Shaping a nanobody against a YCII-related domain

The target was a YCII-related domain-containing protein from Actinomycetes, with this sequence: MATFAVTYTYSDATTAGRDEHRPRHVEFLKSVFEEGLLVKSGPFGPEEAPGALLIIKGENKVEVETLMNRDPFHQNNLIDQREIRQWNIFFGADQN

The starting binder was a nanobody (VHH), with this sequence: EVQLVESGGGLVQAGGSLRLSCVASGIIDDLIIMAWYRQPPGNERDWVATIRGGKTTYADSVKGRFTVSRDNAKNTLYLQMNSLEPEDTATYYCWDDRRAIWGQGTLVTVSS

Folding the sequences together gives this model.
């Protein structure tokens, strides 16, 4: 089981759409968390470009991509850029 | 455990106004995105308005007529509804994004 860093970049043009779909997006993330596949997630701070970081477990990039395609933000074209990169943890690997 | 309790719904004639309240049993602050949704009879739940920090967004169908606001000192979210139309008839729900919880809903009926 590998760990992946998933980053979302948002534009201001999709703010209303994201607000509209936010409960379904949060319910999706909660389900992935309850399955043990979402380690941590959250939006970047207010001083940063709008976006989010999600730390996801999966066997490979294709599996993580398929899982994340279920995100209502993705399904409704509300994400300007999504990057999925395998993340090798050197420090903090045994921390909860 | 945080709970959300909506109130202020009722029967109102078209053109009238209502103010809904949603009281949280825990702290709400500017870091928490809060929103109103509504479910018309026999239909899916539709987004109405969201507040994040000091910024607000609205569905096109209510823009200019509804205003969302919050009073963090009272842990309360408000929805001021003006110029009500029969199409605004629905159960209105409060949503706390951080906790992924809904309130129980308050029914608004707008008669023609």
């Amino acid at each position: 089981m590998a760990t992946f860093a998933v980053t979302y970049t948002y534009s201001d043009a999709t703010t209303a759409g994201r607000d509209e779909h936010r409960p379904r997006h949060v319910e999706f993330l909660k389900s992935v968390f309850e399955e043990g596949l979402l380690v941590k997630s959250g939006p970047f701070g207010p001083e940063e470009a709008p976006g989010a970081l999600l730390i996801i477990k999966g066997e490979n990039k294709v599996e993580v991509e398929t899982l994340m395609n279920r995100d209502p933000f993705h399904q409704n074209n509300l994400i300007d850029q999504r990057e999925i990169r395998q993340w090798n943890i050197f420090f903090g690997a045994d921390q909860n | 455990e945080v709970q959300l309790v909506e109130s202020g719904g009722g029967l109102v004639q078209a053109g009238g106004s209502l103010r809904l309240s949603c009281v949280a049993s825990g702290i709400i602050d500017d870091l928490i995105i809060m929103a109103w949704y509504r479910q018309p009879p026999g239909n899916e739940r539709d987004w109405v308005a969201t507040i994040r920090g000091g910024k607000t967004t609205y569905a096109d169908s209510v823009k200019g007529r509804f205003t969302v606001s919050r009073d963090n000192a009272k842990n309360t979210l408000y929805l001021q509804m003006n110029s009500l139309e029969p199409e605004d008839t629905a159960t209105y729900y409060c949503w706390d994004d951080r906790r992924a919880i809904w309130g129980q809903g308050t029914l608004v009926t707008v008669s023609s």

The site centred on a helical stretch of the target carrying T15, A16, D19, E20, R22, P23 and V26, with P43 on a nearby strand and Y10 in a loop. The binder's framework residues Y37, W47 and W102 lay against this helix, joined by I33 from CDR1, T50 and T57 from CDR2, and W95 and D97 from CDR3. Residues are numbered sequentially along each chain, without an antibody numbering scheme. All structures and binding effects here, however plausible, were computed and not measured.

The first variant was T50→N, at a CDR2 threonine that rested against the target's D19. This binder was predicted to bind more weakly than the starting design, which was kept. No reliable bound arrangement emerged, so the contacts could not explain the loss. Asparagine is polar like threonine, but its different shape may have fitted less well.

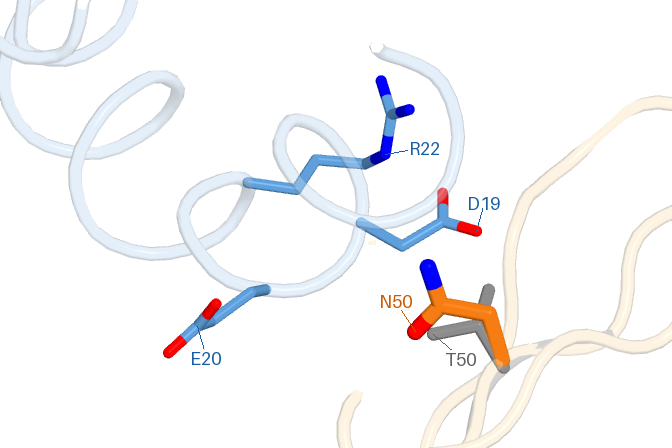
T50→N laid onto the earlier design's pose near D19, E20 and R22, with the old side chain in gray, the new one in orange and target residues in blue. Only one of the repeated predictions is pictured each time, with dashes for its possible hydrogen bonds; the text goes by what most predictions agree on, which may be fewer bonds.

I33→W changed a CDR1 isoleucine that touched the target's R22. The variant behaved as an improved binder in the prediction and became the best design so far. Tryptophan lay against the target's P43, on the strand. A broad aromatic ring suits the nonpolar ring of proline, and this extra reach beyond the helix probably accounted for the gain.

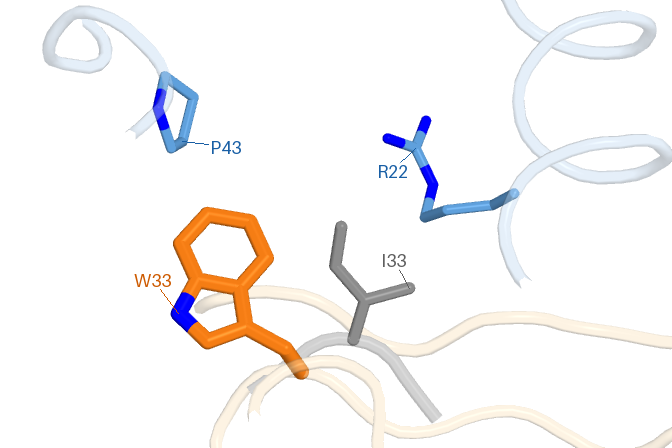
I33→W with the target's R22 and P43.

With W33 carried forward, T50→I altered the threonine beside the target's D19. Following this mutation, predicted binding was greatly reduced, and the binder had no dependable placement on the target. Isoleucine is bulkier and has no hydroxyl, and either difference could have mattered next to a charged carboxylate.

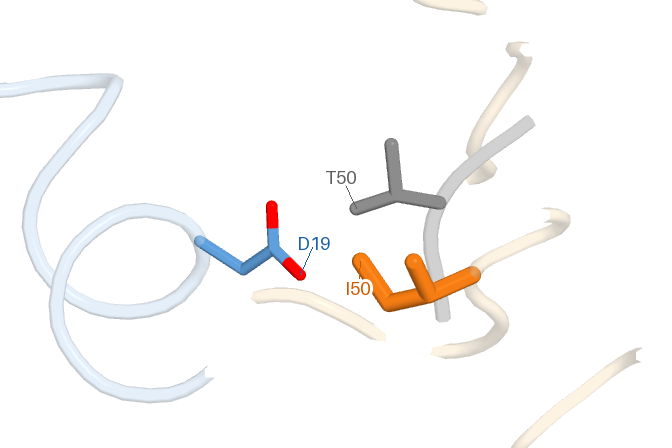
T50→I with the target's D19.

T50→V replaced the same threonine, still against D19, with a side chain of almost identical shape. The binder ended up much weaker in the model. Valine still touched D19, while the binder's D46 now sat near the target's E20, pairing two negative charges. Since valine essentially exchanges threonine's hydroxyl for a methyl, the result suggested that filling the space was not enough and the hydroxyl itself mattered.

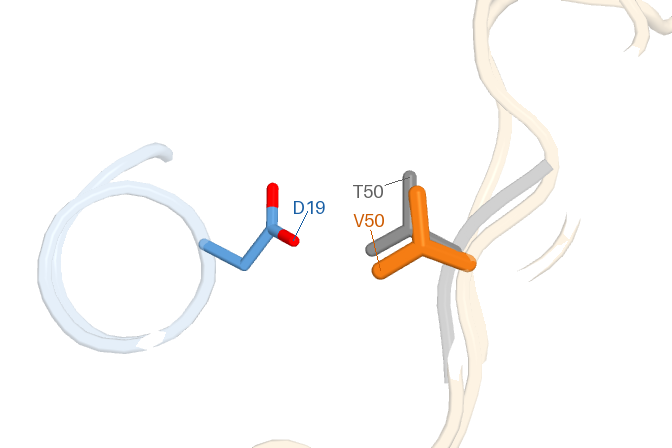
T50→V with the target's D19.

T50→N/R52→D/D97→M combined mutations in CDR2 and CDR3. In the best design so far, T50 touched the target's D19, R52 formed a salt bridge with D19 while lying near the similarly charged R22, and D97 rested on R22. With these mutations introduced, binding was expected to weaken. N50 hydrogen-bonded to D19, and both M97 and W95 lay against R22, but D52 found no lasting partner. The binder's T57 also lost its hydrogen bond to D19, and W47 left the target's A16. The losses around D19 may have outweighed the gains, though no single mutation could be blamed.

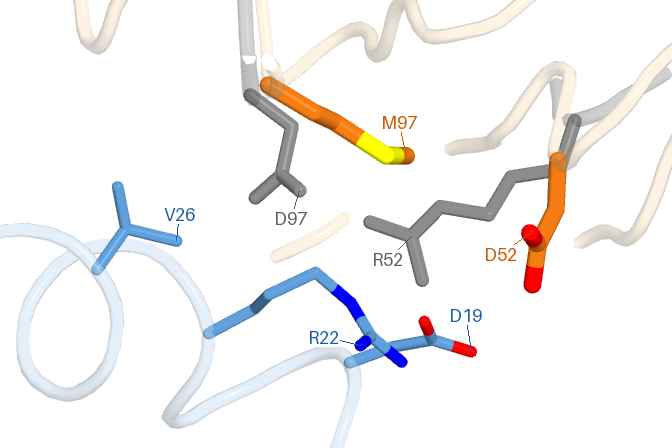
R52→D and D97→M with the target's D19, R22 and V26.

T50→D put an acid in place of the threonine that touched the target's D19. Computed binding came out far weaker than for the best design so far. The model settled on no trustworthy pose, but repulsion between neighbouring carboxylates was a likely contributor.

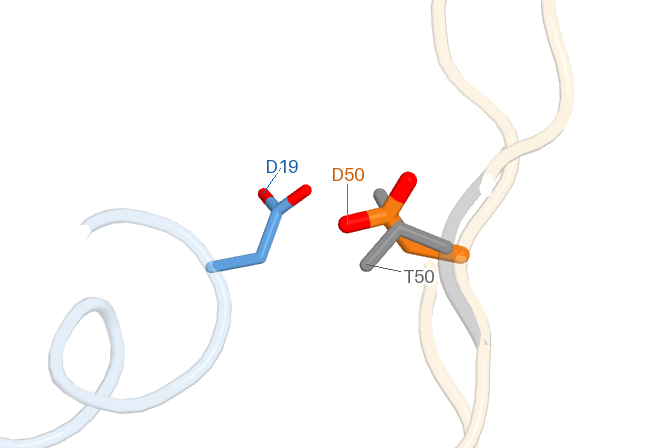
T50→D laid onto the earlier design's pose, with the target's D19.

D97→G removed the CDR3 side chain that rested on the target's R22. This binder was predicted to bind much more weakly, and its position on the target was uncertain. Glycine offers no side chain to meet the arginine and also loosens the backbone, so lost contact, a floppier loop or both may have been responsible.

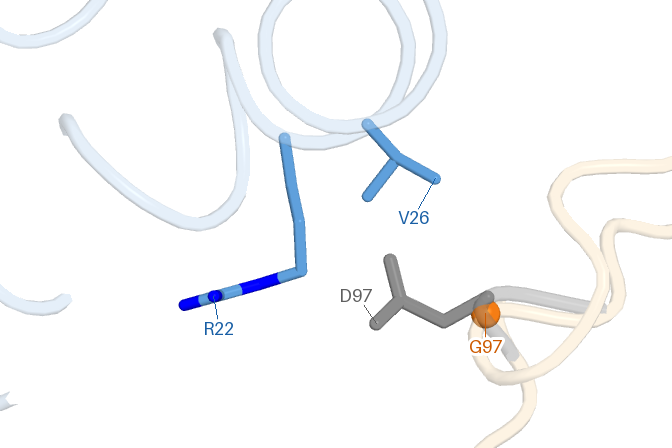
D97→G laid onto the earlier design's pose, with the target's R22 and V26.

W95→M changed the CDR3 tryptophan that covered the target's P23 and V26. The variant behaved as a severely compromised binder in the prediction, with no convincing bound pose. Methionine is hydrophobic too, but it is narrow and flexible. This nonpolar patch of the helix probably needed the wide, rigid face of the ring.

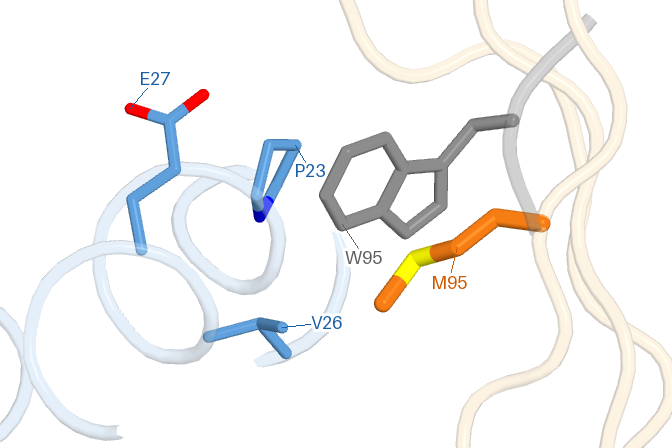
W95→M with the target's P23, V26 and E27.

T50→S/D97→E/A100→K altered the threonine on the target's D19, the aspartate on R22, and a CDR3 alanine that only grazed V26 and K30. Following these mutations, modelled binding was sharply reduced. Several new contacts nevertheless looked attractive. E97 formed a salt bridge with R22, K100 leaned on V26, W95 reached R22, and the binder's E44 paired with the target's R24. S50, however, made only faint contact with D19. A looser hold there may have been costly, but the mutations were not separated and the contacts did not explain so large a drop.

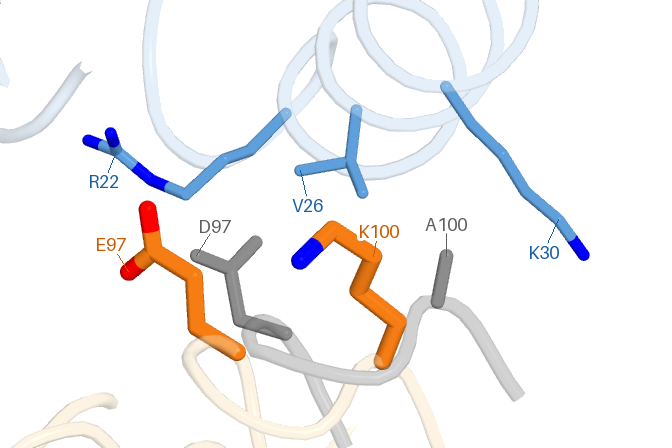
D97→E and A100→K with the target's R22, V26 and K30.

R52→E reversed the charge of the CDR2 arginine that paired with the target's D19 and sat close to R22. The binder ended up weaker in the calculation. E52 made no persistent contact with the target. W33 now touched D19 and D97 formed a salt bridge with R22, but T50 slipped off D19 and W47 off A16. The glutamate apparently gave up the pairing with D19 without supplying a contact of its own.

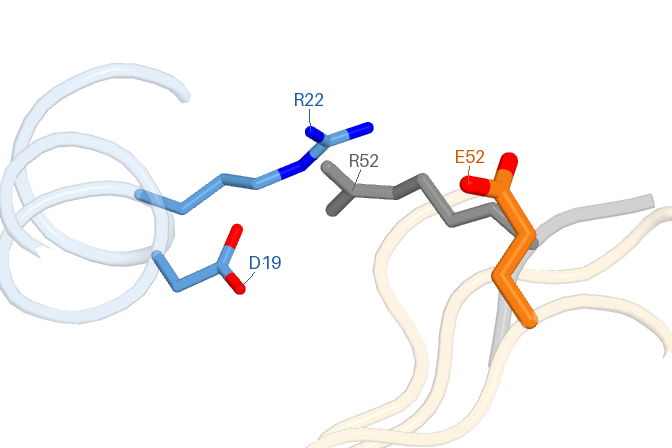
R52→E with the target's D19 and R22.

R52→D, this time alone, put a shorter acid in place of that arginine between D19 and R22. With it introduced, binding was expected to weaken greatly. D52 likewise found no stable partner, although W33 touched D19 and T50 hydrogen-bonded to it. Neither acid had engaged R22, and negative charge near D19 was probably unwelcome. The milder loss with T50→N/R52→D/D97→M suggested that the accompanying mutations had together offset some of the damage.

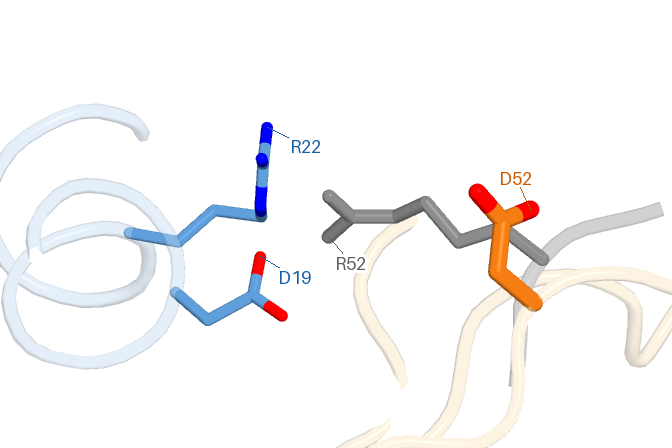
R52→D with the target's D19 and R22.

W33→P/T50→H/T57→I replaced the tryptophan on the target's P43, the threonine against D19, and the other CDR2 threonine, which hydrogen-bonded to D19. Predicted binding came out far weaker than for the best design so far, and no credible pose was found. Losing the large ring and both hydroxyls could plausibly have undermined the interface, but their separate shares were unknown.

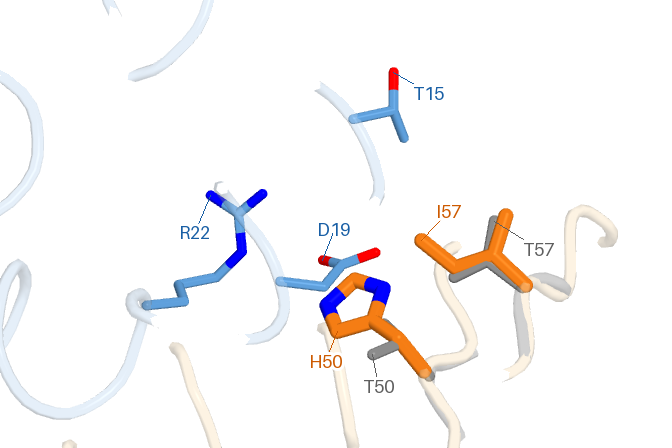
T57→I and T50→H laid onto the earlier design's pose, with the target's T15, D19 and R22.

T50→Y placed an aromatic side chain where threonine touched the target's D19. This binder was predicted to bind more weakly. Y50 lay against both D19 and R22, and the binder's Y37 gained a hydrogen bond to the backbone of the target's E20, so the contacts alone did not account for the loss. Tyrosine holds its hydroxyl much farther from the backbone, which may have been a poor substitute for compact threonine.

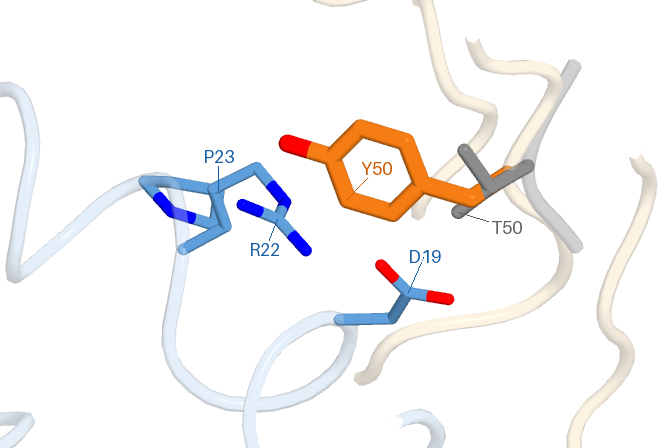
T50→Y with the target's D19, R22 and P23.

R52→Y exchanged the arginine, with its salt bridge to the target's D19 and its like-charged neighbour R22, for a neutral aromatic residue. The variant behaved as a better binder in the model and became the best design so far, carrying W33 and Y52. The tyrosine hydrogen-bonded to the backbone of the target's F44 and rested on G45 and P46, while T50 gained a hydrogen bond to D19. The salt bridge was therefore dispensable in the prediction. Tyrosine probably succeeded because it removed the repulsion with R22 and, unlike the acids, made contacts of its own without bringing negative charge near D19.

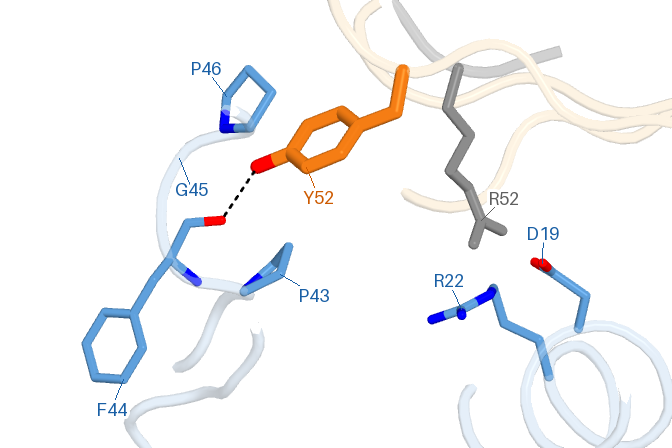
R52→Y with the target's D19, R22, P43, F44, G45 and P46.

T50→Y was then tried in this new background, where the threonine hydrogen-bonded to the target's D19. Following the mutation, computed binding was greatly reduced, and no reliable pose remained. The steeper loss may have reflected the hydrogen bond now at stake, or crowding among aromatic rings at binder positions 33, 50 and 52.

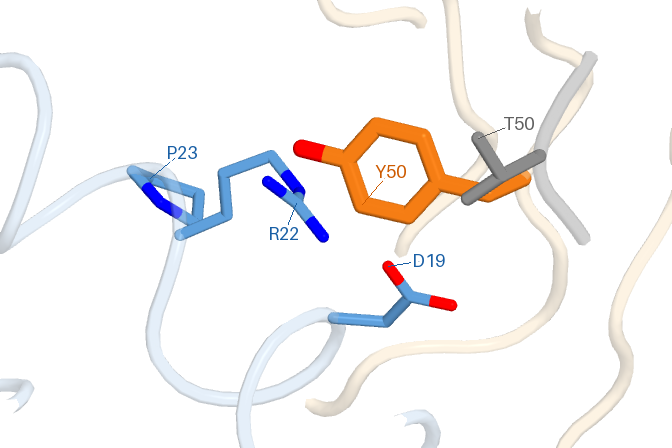
T50→Y with the target's D19, R22 and P23.

D30→N/D97→L/R98→K changed the aspartate lying on the target's R22, along with D30 in CDR1 and R98 in CDR3, neither of which had a consistent target contact. The binder ended up stronger in the prediction, and all these mutations were kept. L97 rested on R22, joined by Y52 and W95, while N30 and K98 still made no lasting contact. W33 left R22, and Y52 left G45 and P46. Nonpolar and aromatic surfaces can fit well along arginine's hydrocarbon stem and flat charged tip, which may explain the gain. Leucine was not tested alone, however, so the credit belonged to the set.

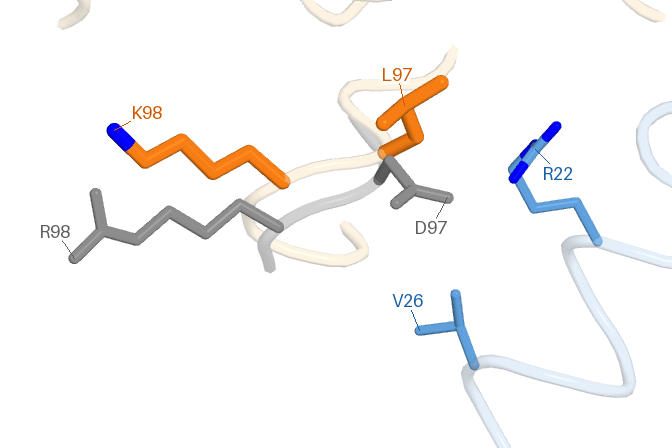
D97→L and R98→K with the target's R22 and V26.

The best design overall carried D30→N/I33→W/R52→Y/D97→L/R98→K. It was predicted to bind far better than the starting design, with a confidently modelled interface, and had this sequence: EVQLVESGGGLVQAGGSLRLSCVASGIIDNLIWMAWYRQPPGNERDWVATIYGGKTTYADSVKGRFTVSRDNAKNTLYLQMNSLEPEDTATYYCWDLKRAIWGQGTLVTVSS

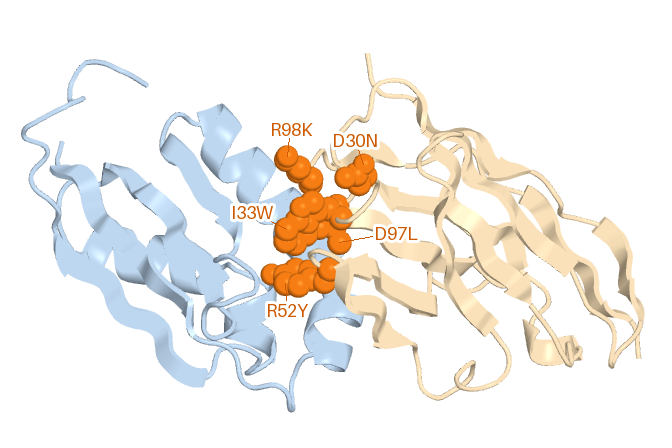
The whole final complex, with the target in pale blue, the binder in pale orange and side chains that differ from the start as orange spheres.

Against this target, the predictions favored compact hydroxyl-bearing side chains around D19. The binder's T50 and T57 both hydrogen-bonded to it in the final design, and no variant that replaced T50 improved predicted binding. The framework supported this region, with Y37 bonding to the backbone of D19 and W47 covering A16, D19 and E20, although neither was varied.

Elsewhere the predictions favored broad rings: tryptophan at binder position 95 over the target's P23 and V26, with Y37 and W102 also on P23, tryptophan at 33 on P43, and tyrosine at 52 on R22 and P43. At 97 they favored keeping a side chain against R22, with leucine serving in the best combination. They argued against acids at 50 or 52, purely nonpolar or bulky residues at 50, glycine at 97 and methionine at 95, and against assuming that an added salt bridge makes a better design.